# Side-chain replacements in a minibinder against a hotdog fold thioesterase

The target was a hotdog fold thioesterase from Alphaproteobacteria.

Target sequence: MSRIADGRFPQPPMAGMLGFHLVEVGYGTALFEGVAGPAHLNALGGVHGGFALALVDSACGCAGHSTLAAGEAYTTVETKANLTRPIPTDGTPVQCTGTVVTRGRKLIVVEAKLTLPDGKVAAVGTSTLIVL

Starting binder sequence: SLSEEERERRLNFMLSVISAYGASSGDAEYMFKVLERSAKRNGIDYEEFLEETSSEELYALIDRLEEDGQFSAEQVEAMKKSAFVKALAKKLN

A model of the two together, with the target as the first chain:
Amino acid sequence: MSRIADGRFPQPPMAGMLGFHLVEVGYGTALFEGVAGPAHLNALGGVHGGFALALVDSACGCAGHSTLAAGEAYTTVETKANLTRPIPTDGTPVQCTGTVVTRGRKLIVVEAKLTLPDGKVAAVGTSTLIVL
Amino acid sequence: SLSEEERERRLNFMLSVISAYGASSGDAEYMFKVLERSAKRNGIDYEEFLEETSSEELYALIDRLEEDGQFSAEQVEAMKKSAFVKALAKKLN
């Protein structure tokens, strides 16, 4: 039973909880933006890797979805991220771009980069999607 | 007169924006900015896209989300009732 009686589109709980949103989508590309805060910190004072991983996963999924033909669906089988720089927690937004590398009949491979406003890369990732 | 492939490509970019709407916000005006940016990214003239796409095509495309297994029937109905989709349908032919 849906609780969406007021005409609003259902929100995926994780994106709302983690504080990121879609900026644009192209053919085989997607751009997301997110802001980390104190709730995202790990015990060492850095942004938890799960924030970066969720951004990578969302950007890759959206990028892959943008290449689907009518009647196709997809599911994610793998998402991986390597953290290469600290992510700020002072309200500075970060961006994550997903770009399809290979669009086969059954397999979609997507790469992602999470960047700081100065253009430096804070995470790189990949995702593998299966066309259903 | 667009090719079948080009027409499907244009509809798929619209579907990608609509599918991400709930992940972004409930603000329809922001989502129109996302749609316009996405059209530009795809080399699609935004005003021409709005004029050439019908509201019937929009709703048929949303119904395919349920048929494809991406969304439940309840999610598809909520999507159709959303402020963004209703406003988009009014802008389309």
């Amino acid at each position: 039973m849906s609780r969406i009686a007021d005409g609003r589109f259902p929100q995926p709980p994780m994106a709302g909880m983690l504080g990121f949103h879609l900026v644009e989508v192209g053919y085989g590309t997607a751009l997301f933006e997110g802001v980390a805060g104190p709730a995202h910190l790990n015990a060492l004072g850095g942004v938890h890797g799960g924030f970066a991983l969720a951004l990578v996963d969302s950007a890759c999924g959206c990028a892959g979805h943008s290449t689907l033909a009518a009647g196709e669906a997809y599911t994610t089988v793998e998402t991986k991220a390597n953290l290469t720089r600290p992510i700020p927690t002072d309200g500075t937004p970060v961006q994550c771009t997903g770009t399809v590398v290979t669009r086969g009949r059954k397999l979609i491979v997507v790469e992602a980069k999470l960047t700081l406003p100065d253009g430096k890369v804070a995470a790189v990732g990949t995702s593998t999607l299966i066309v259903l | 007169s667009l090719s079948e492939e080009e027409r499907e490509r244009r509809l798929n970019f619209m579907l990608s924006v609509i599918s991400a709407y709930g992940a972004s916000s409930g603000d329809a005006e922001y989502m129109f900015k996302v749609l316009e940016r996405s059209a530009k990214r795809n080399g699609i003239d935004y005003e021409e896209f709005l004029e050439e796409t019908s509201s019937e095509e929009l709703y048929a495309l949303i119904d395919r989300l349920e048929e494809d297994g991406q969304f439940s029937a309840e999610q598809v109905e909520a999507m159709k009732k959303s402020a963004f989709v209703k406003a988009l349908a009014k802008k389309l032919n």

None of these binders was made or assayed, so all structures and effects on binding are predictions.

## Binder helix 1 and the loop at position 70

Replacement of G to L at position 22 was predicted to impair binding, and the starting design remained the incumbent. In helix 1, binder G22 had only grazed target P12. The mutant could not be placed reliably on the target; one possible reason is that leucine needed more room than the site offered.

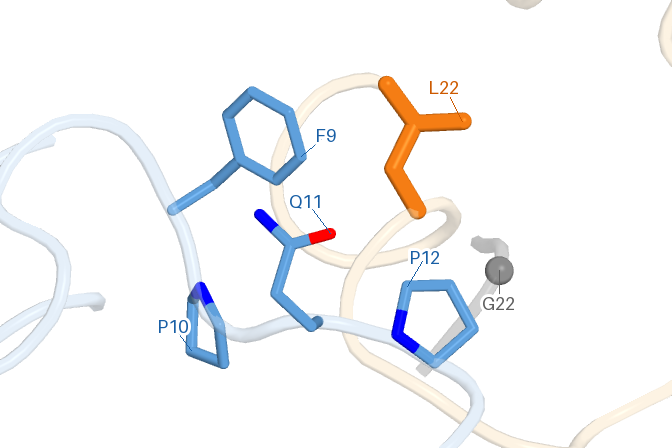
G to L at position 22 beside target F9, P10, Q11 and P12, with the old side chain in gray, the new one in orange and target residues in blue. In every panel, a dashed line is a polar contact in that particular model; the description keeps to bonds found in a majority of the models.

With Q to I at position 70, predicted affinity fell. The binder's loop residue Q70 had rested against target A73. No dependable complex emerged for the branched, nonpolar isoleucine, so its contacts could not be compared.

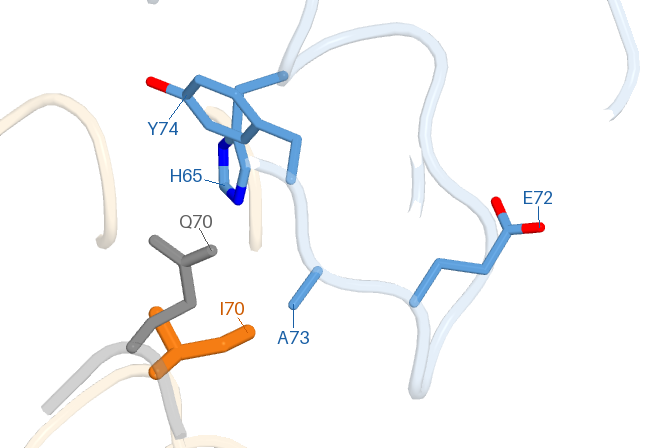
Q to I at position 70, near target H65, E72, A73 and Y74.

A double mutant combined S to I at position 16 with Y to L at position 21. The modelled interface improved greatly, and this design became the incumbent. Binder S16 had lain against target V25 and S66, whereas I16 met H65 and S66. Binder Y21 had contacted target F9, while L21 only brushed target L22.

The binder also shifted: its F13 gained contact with target V25 and G26, and its R41 packed against target E24. Binder A20 left target L22, and binder N42 lost its contact with target G26 and its hydrogen bond to the V25 backbone. Better nonpolar packing along helix 1 may explain the gain, but neither replacement can be credited alone.

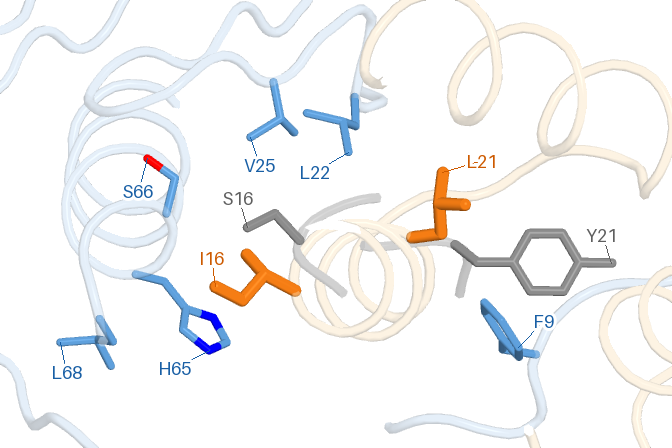
S to I at position 16 and Y to L at position 21, with target F9, L22, V25, H65, S66 and L68.

## Binder helix 2 and the surrounding contacts

Together, D to A at position 27 and R to L at position 37 were predicted to impair binding severely. Binder D27 had made only marginal contact with target G7, but R37 had hydrogen-bonded to the backbone of target V23 and leaned on E24. Leucine's side chain cannot donate that bond, a plausible cost, although the mutant gave no trustworthy pose in which to check this.

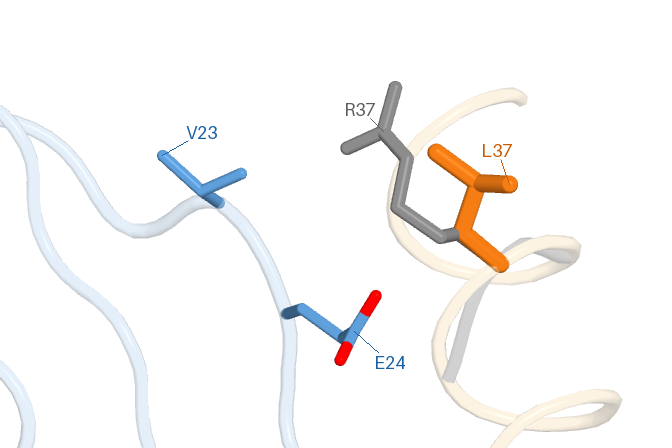
R to L at position 37, overlaid on the earlier design's pose beside target V23 and E24.

Predicted affinity fell sharply after S to L at position 24 and Q to A at position 75. Binder S24 had formed a hydrogen bond to the backbone of target L22; in the shifted complex, L24 merely skimmed target Q11. Position 75 had no persistent target contact in either form. New bonds from binder N42 to the backbone of target V25 and Y27 apparently did not compensate.

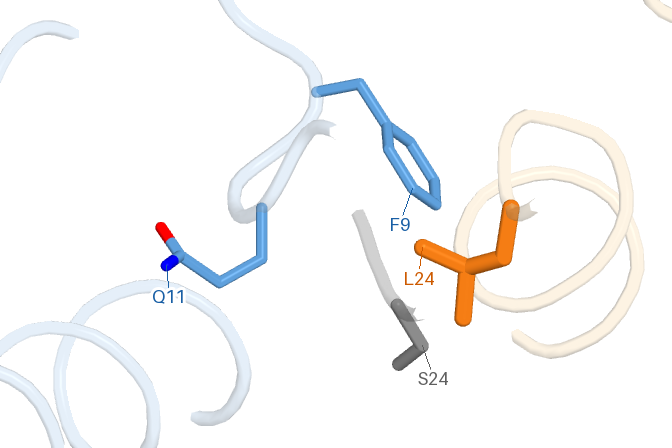
S to L at position 24 near target F9 and Q11, with the old binder overlaid on the new pose.

The next mutant carried F to L at position 13 and R to F at position 41, and its modelled interface deteriorated markedly. Binder L13 kept contact with target V25 but not G26. Binder F41 still covered target E24 and G26, without arginine's salt bridge to E24 or hydrogen bond to T29. As the binder moved, its I16 and N42 engaged target V25 and its V17 withdrew. The lost charge pairing may have contributed, alongside the altered packing.

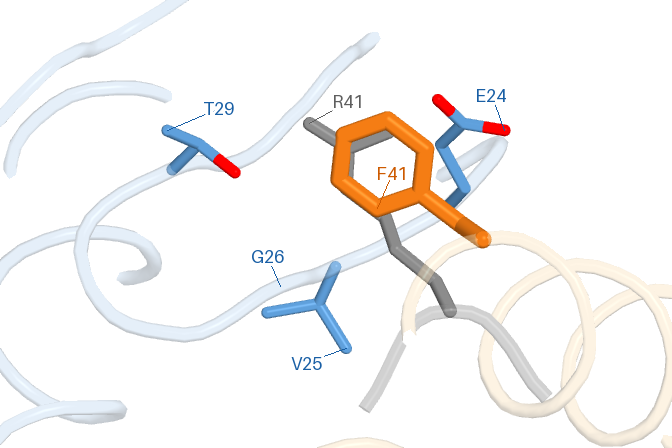
R to F at position 41, with target E24, V25, G26 and T29.

Combining Q to L at position 70 with M to H at position 79 caused a large fall in predicted affinity. In the incumbent, Q70 lay against target A73 and Y74 and hydrogen-bonded to the Y74 backbone, while binder M79 contacted target F9. The mutant's placement was uncertain. It removed an amide at one site and added polarity beside an aromatic ring at the other, and either could have mattered.

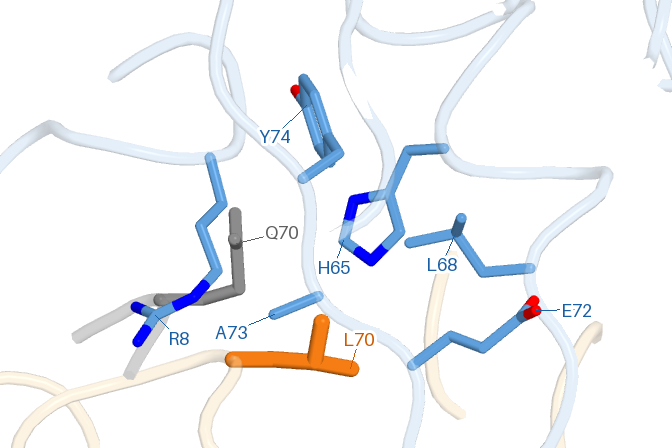
Q to L at position 70, among target residues including H65, A73 and Y74.

Y to W at position 30, paired with N to I at position 42, was predicted to impair binding. Binder W30 touched target H21 and L22 but lacked the tyrosine's hydrogen bond to the L22 backbone. Binder I42 packed against target G26 and Y27, where N42 had scarcely reached Y27, and binder F13 also met Y27. The added packing may have been worth less than the lost bond.

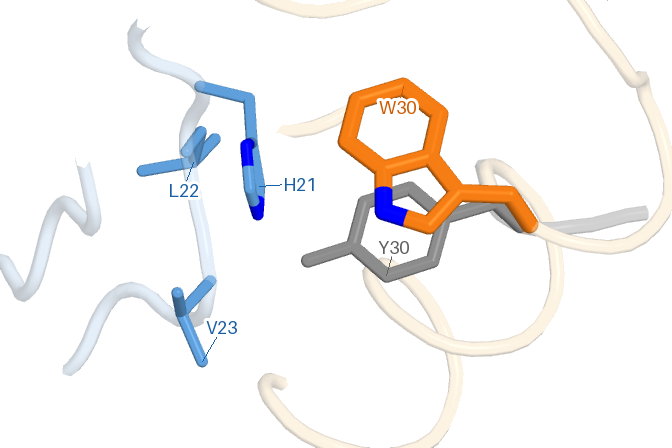
Y to W at position 30, beside target H21, L22 and V23.

## Binder helix 1 and the C-terminal contacts

When L to E at position 21 accompanied S to F at position 82, the modelled interface deteriorated greatly. Binder L21 had lightly touched target L22, and the loop residue S82 had sat against target F9. With no credible pose for the mutant, the contacts could not show whether the charge, the bulky ring or their combination was responsible.

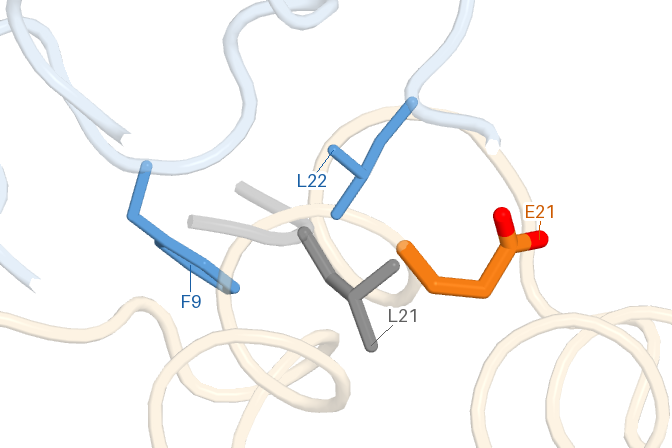
L to E at position 21, near target F9 and L22.

A mutant with F to N at position 13 and A to F at position 23 was predicted to impair binding strongly. Binder F13 had covered target V25 and G26, while A23 had just reached target A15. No reliable arrangement was found. Crowding by the new ring at position 23 was one possibility, but the replacements could not be judged separately.

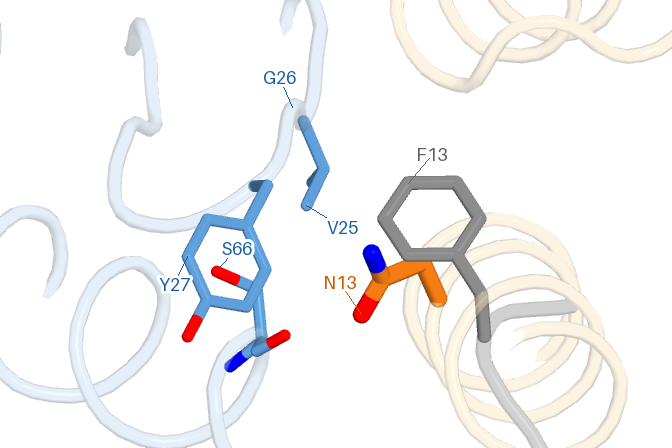
F to N at position 13, with target V25, G26, Y27 and S66.

On its own, S to I at position 82 made predicted affinity fall steeply. Binder S82 had packed against target F9, whereas I82 only grazed R8 and F9. The pose changed, separating binder F13 from target G26 and binder Q70 from target A73. A larger side chain in this loop seemed to disturb how the binder sat, consistent with the earlier mutant containing F82.

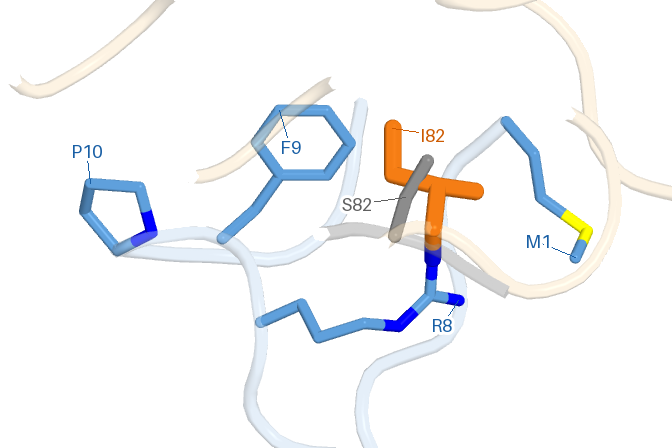
S to I at position 82, near target M1, R8, F9 and P10.

The modelled interface deteriorated substantially with Q to M at position 70. Methionine reached target H65 but gave up glutamine's contacts with A73 and Y74, including the backbone hydrogen bond. Binder N42 gained a bond to the backbone of target Y27. Because methionine and glutamine are similar in size, the result pointed to the amide, which the isoleucine and leucine mutants had also lacked.

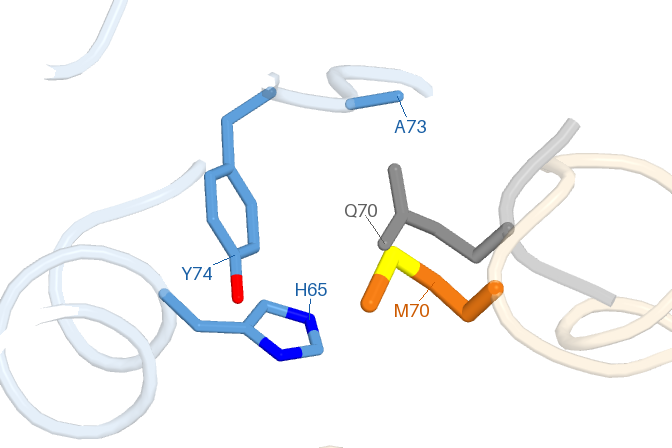
Q to M at position 70, beside target H65, A73 and Y74.

Replacement of F to Q at position 13 was predicted to impair binding greatly. It removed the ring that had lain over target V25 and G26, and the mutant had no well-defined position on the target. In this background, glutamine presumably found no interaction to offset the lost packing.

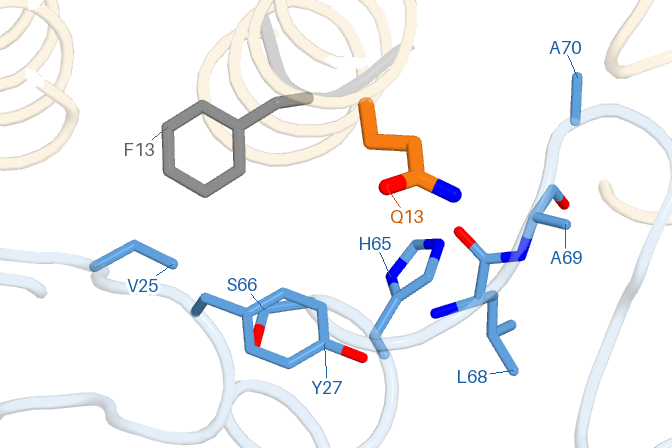
F to Q at position 13, overlaid on the earlier design's pose near target V25, Y27, S66 and L68.

Predicted affinity fell for the mutant carrying D to F at position 68 and Q to K at position 75. In helix 4, binder F68 retained the aspartate's contact with target G71 and added A70, while position 75 again made no lasting contact. The binder shifted, and its N42 bonded to the backbone of target V25 and Y27. These gains did not explain the decline.

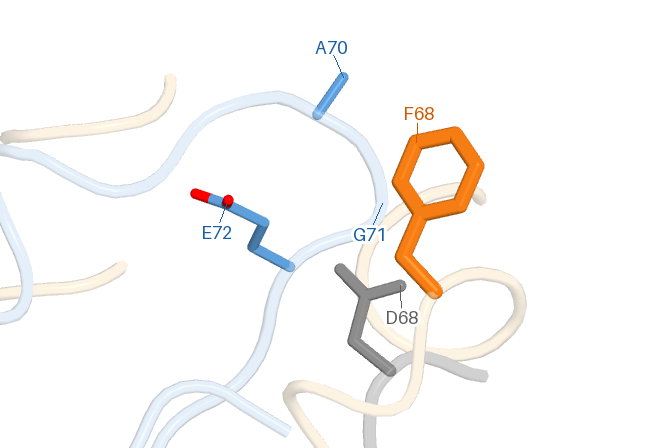
D to F at position 68, with target A70, G71 and E72.

Changing N to R at position 12 was predicted to impair binding. Both side chains contacted target A70, but only asparagine hydrogen-bonded to the backbone of target L68. Binder Q70 also lost contact with target A73. The shorter residue may have been better matched to the distance between helix 1 and this target loop.

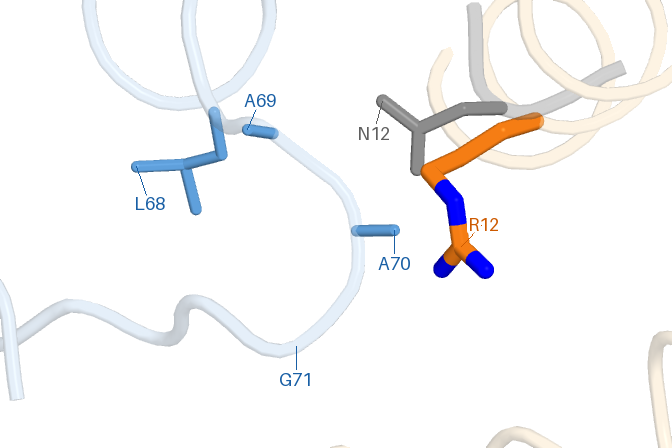
N to R at position 12, beside target L68, A69, A70 and G71.

## Binder position 41 and target E24

With R to Y at position 41, predicted affinity fell sharply. Binder R41 had packed against target E24 and G26, formed a salt bridge with E24 and hydrogen-bonded to T29. The tyrosine mutant could not be positioned with confidence. As in the mutant containing F41, a neutral ring appeared to be a poor substitute for a positive charge.

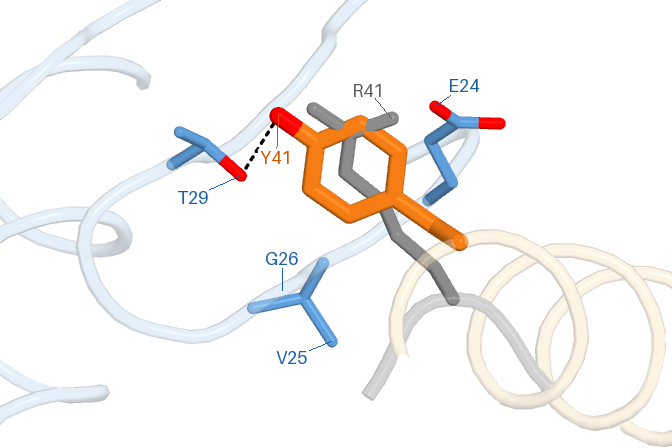
R to Y at position 41, near target E24, V25, G26 and T29.

With R to K at position 41, predicted affinity rose, and the mutant became the incumbent. Lysine preserved the packing against target E24 and G26 and the salt bridge to E24, but not the hydrogen bond to T29. This suggested that a flexible, positively charged side chain mattered more than that bond. Why lysine surpassed arginine was not evident from the contacts.

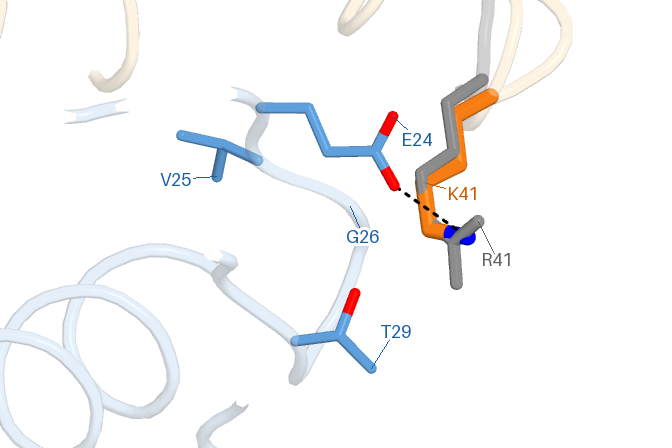
R to K at position 41, near target E24, V25, G26 and T29.

## Binder helix 1 and the target surface around H65

F to N at position 13 together with L to E at position 21 was predicted to improve binding, and both were carried into a new incumbent. Where binder F13 had covered target V25 and G26, N13 contacted target S66 and hydrogen-bonded to the backbone of S66 and L68. Binder L21 had rested on target P10 in the preceding incumbent; E21 instead lay against target L22, F32 and C62, perhaps through its methylene groups.

In the shifted pose, binder R9 gained bonds to the backbone of target T67 and L68, although it also approached the like charge of target R103. Binder N12 lost its bond to target L68, binder I16 left target S66, and binder S24 left target P10. Each replacement had earlier appeared in a much poorer mutant, with a different partner and with R41 present. Their value therefore seemed to depend on context, possibly on this repositioning of helix 1.

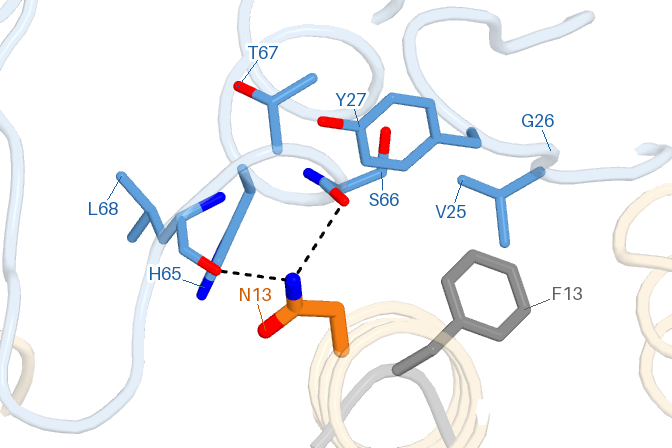
F to N at position 13, among target residues including V25, G26, S66 and L68.

After I to E at position 16 and V to P at position 17, the modelled interface deteriorated severely. Binder I16 had contacted target H65, and V17 had nestled against target V25, C62 and H65. No dependable complex was obtained. Proline may have distorted helix 1, and glutamate may have suited the packing less well, but their effects were not separated.

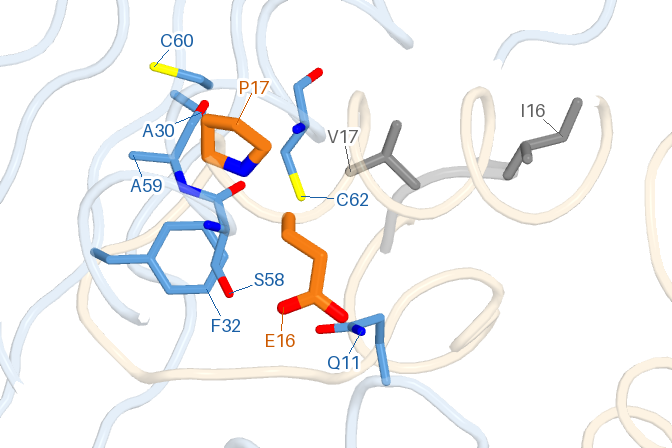
V to P at position 17 and I to E at position 16, overlaid on the earlier design's pose with target residues including F32, S58, A59 and C62.

## The whole interface

The best design overall carried N13, I16, E21 and K41, and its predicted affinity was far above that of the starting design. Its complex was modelled with confidence.

Final binder sequence: SLSEEERERRLNNMLIVISAEGASSGDAEYMFKVLERSAKKNGIDYEEFLEETSSEELYALIDRLEEDGQFSAEQVEAMKKSAFVKALAKKLN

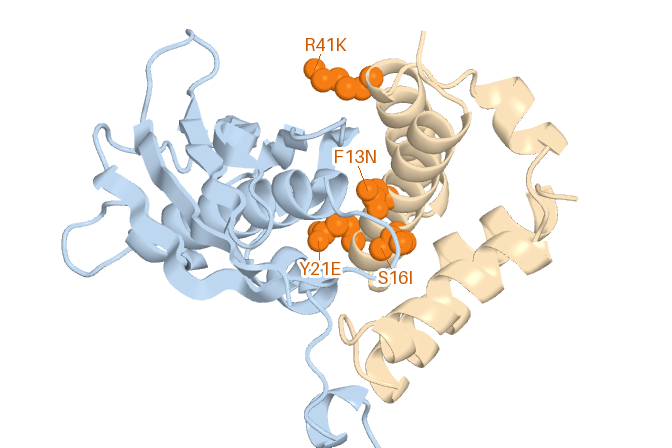
The final complex, with the target in pale blue, the binder in pale orange and side chains that differ from the start as orange spheres.

The predictions favored a binder that combined nonpolar packing with hydrogen bonds to the target's backbone. On helix 1, this meant I16 against target H65, V17 against target V25, C62 and H65, and I18 against target V25. Binder R9 and N13 supplied bonds to the backbone from target S66 to L68. Binder N13 and E21 were favored as a pair in the K41 background; before that, every mutant lacking F13 fared much worse.

On helix 2, the favored design used Y30, R37, S38 and N42 to bond to the backbone between target L22 and Y27, with binder V34 providing nonpolar contact. Binder position 41 called for a positive charge opposite target E24, preferably lysine. In the binder's loops, the predictions favored glutamine at position 70, bonded to the backbone of target Y74, and a small serine at position 82.

They argued against aromatic rings at binder position 41, nonpolar residues at 70, added bulk at 22 or 82, and arginine at 12. Less directly, the double mutants cautioned against proline within helix 1 and against removing the hydrogen-bonding groups of binder S24, Y30 and R37.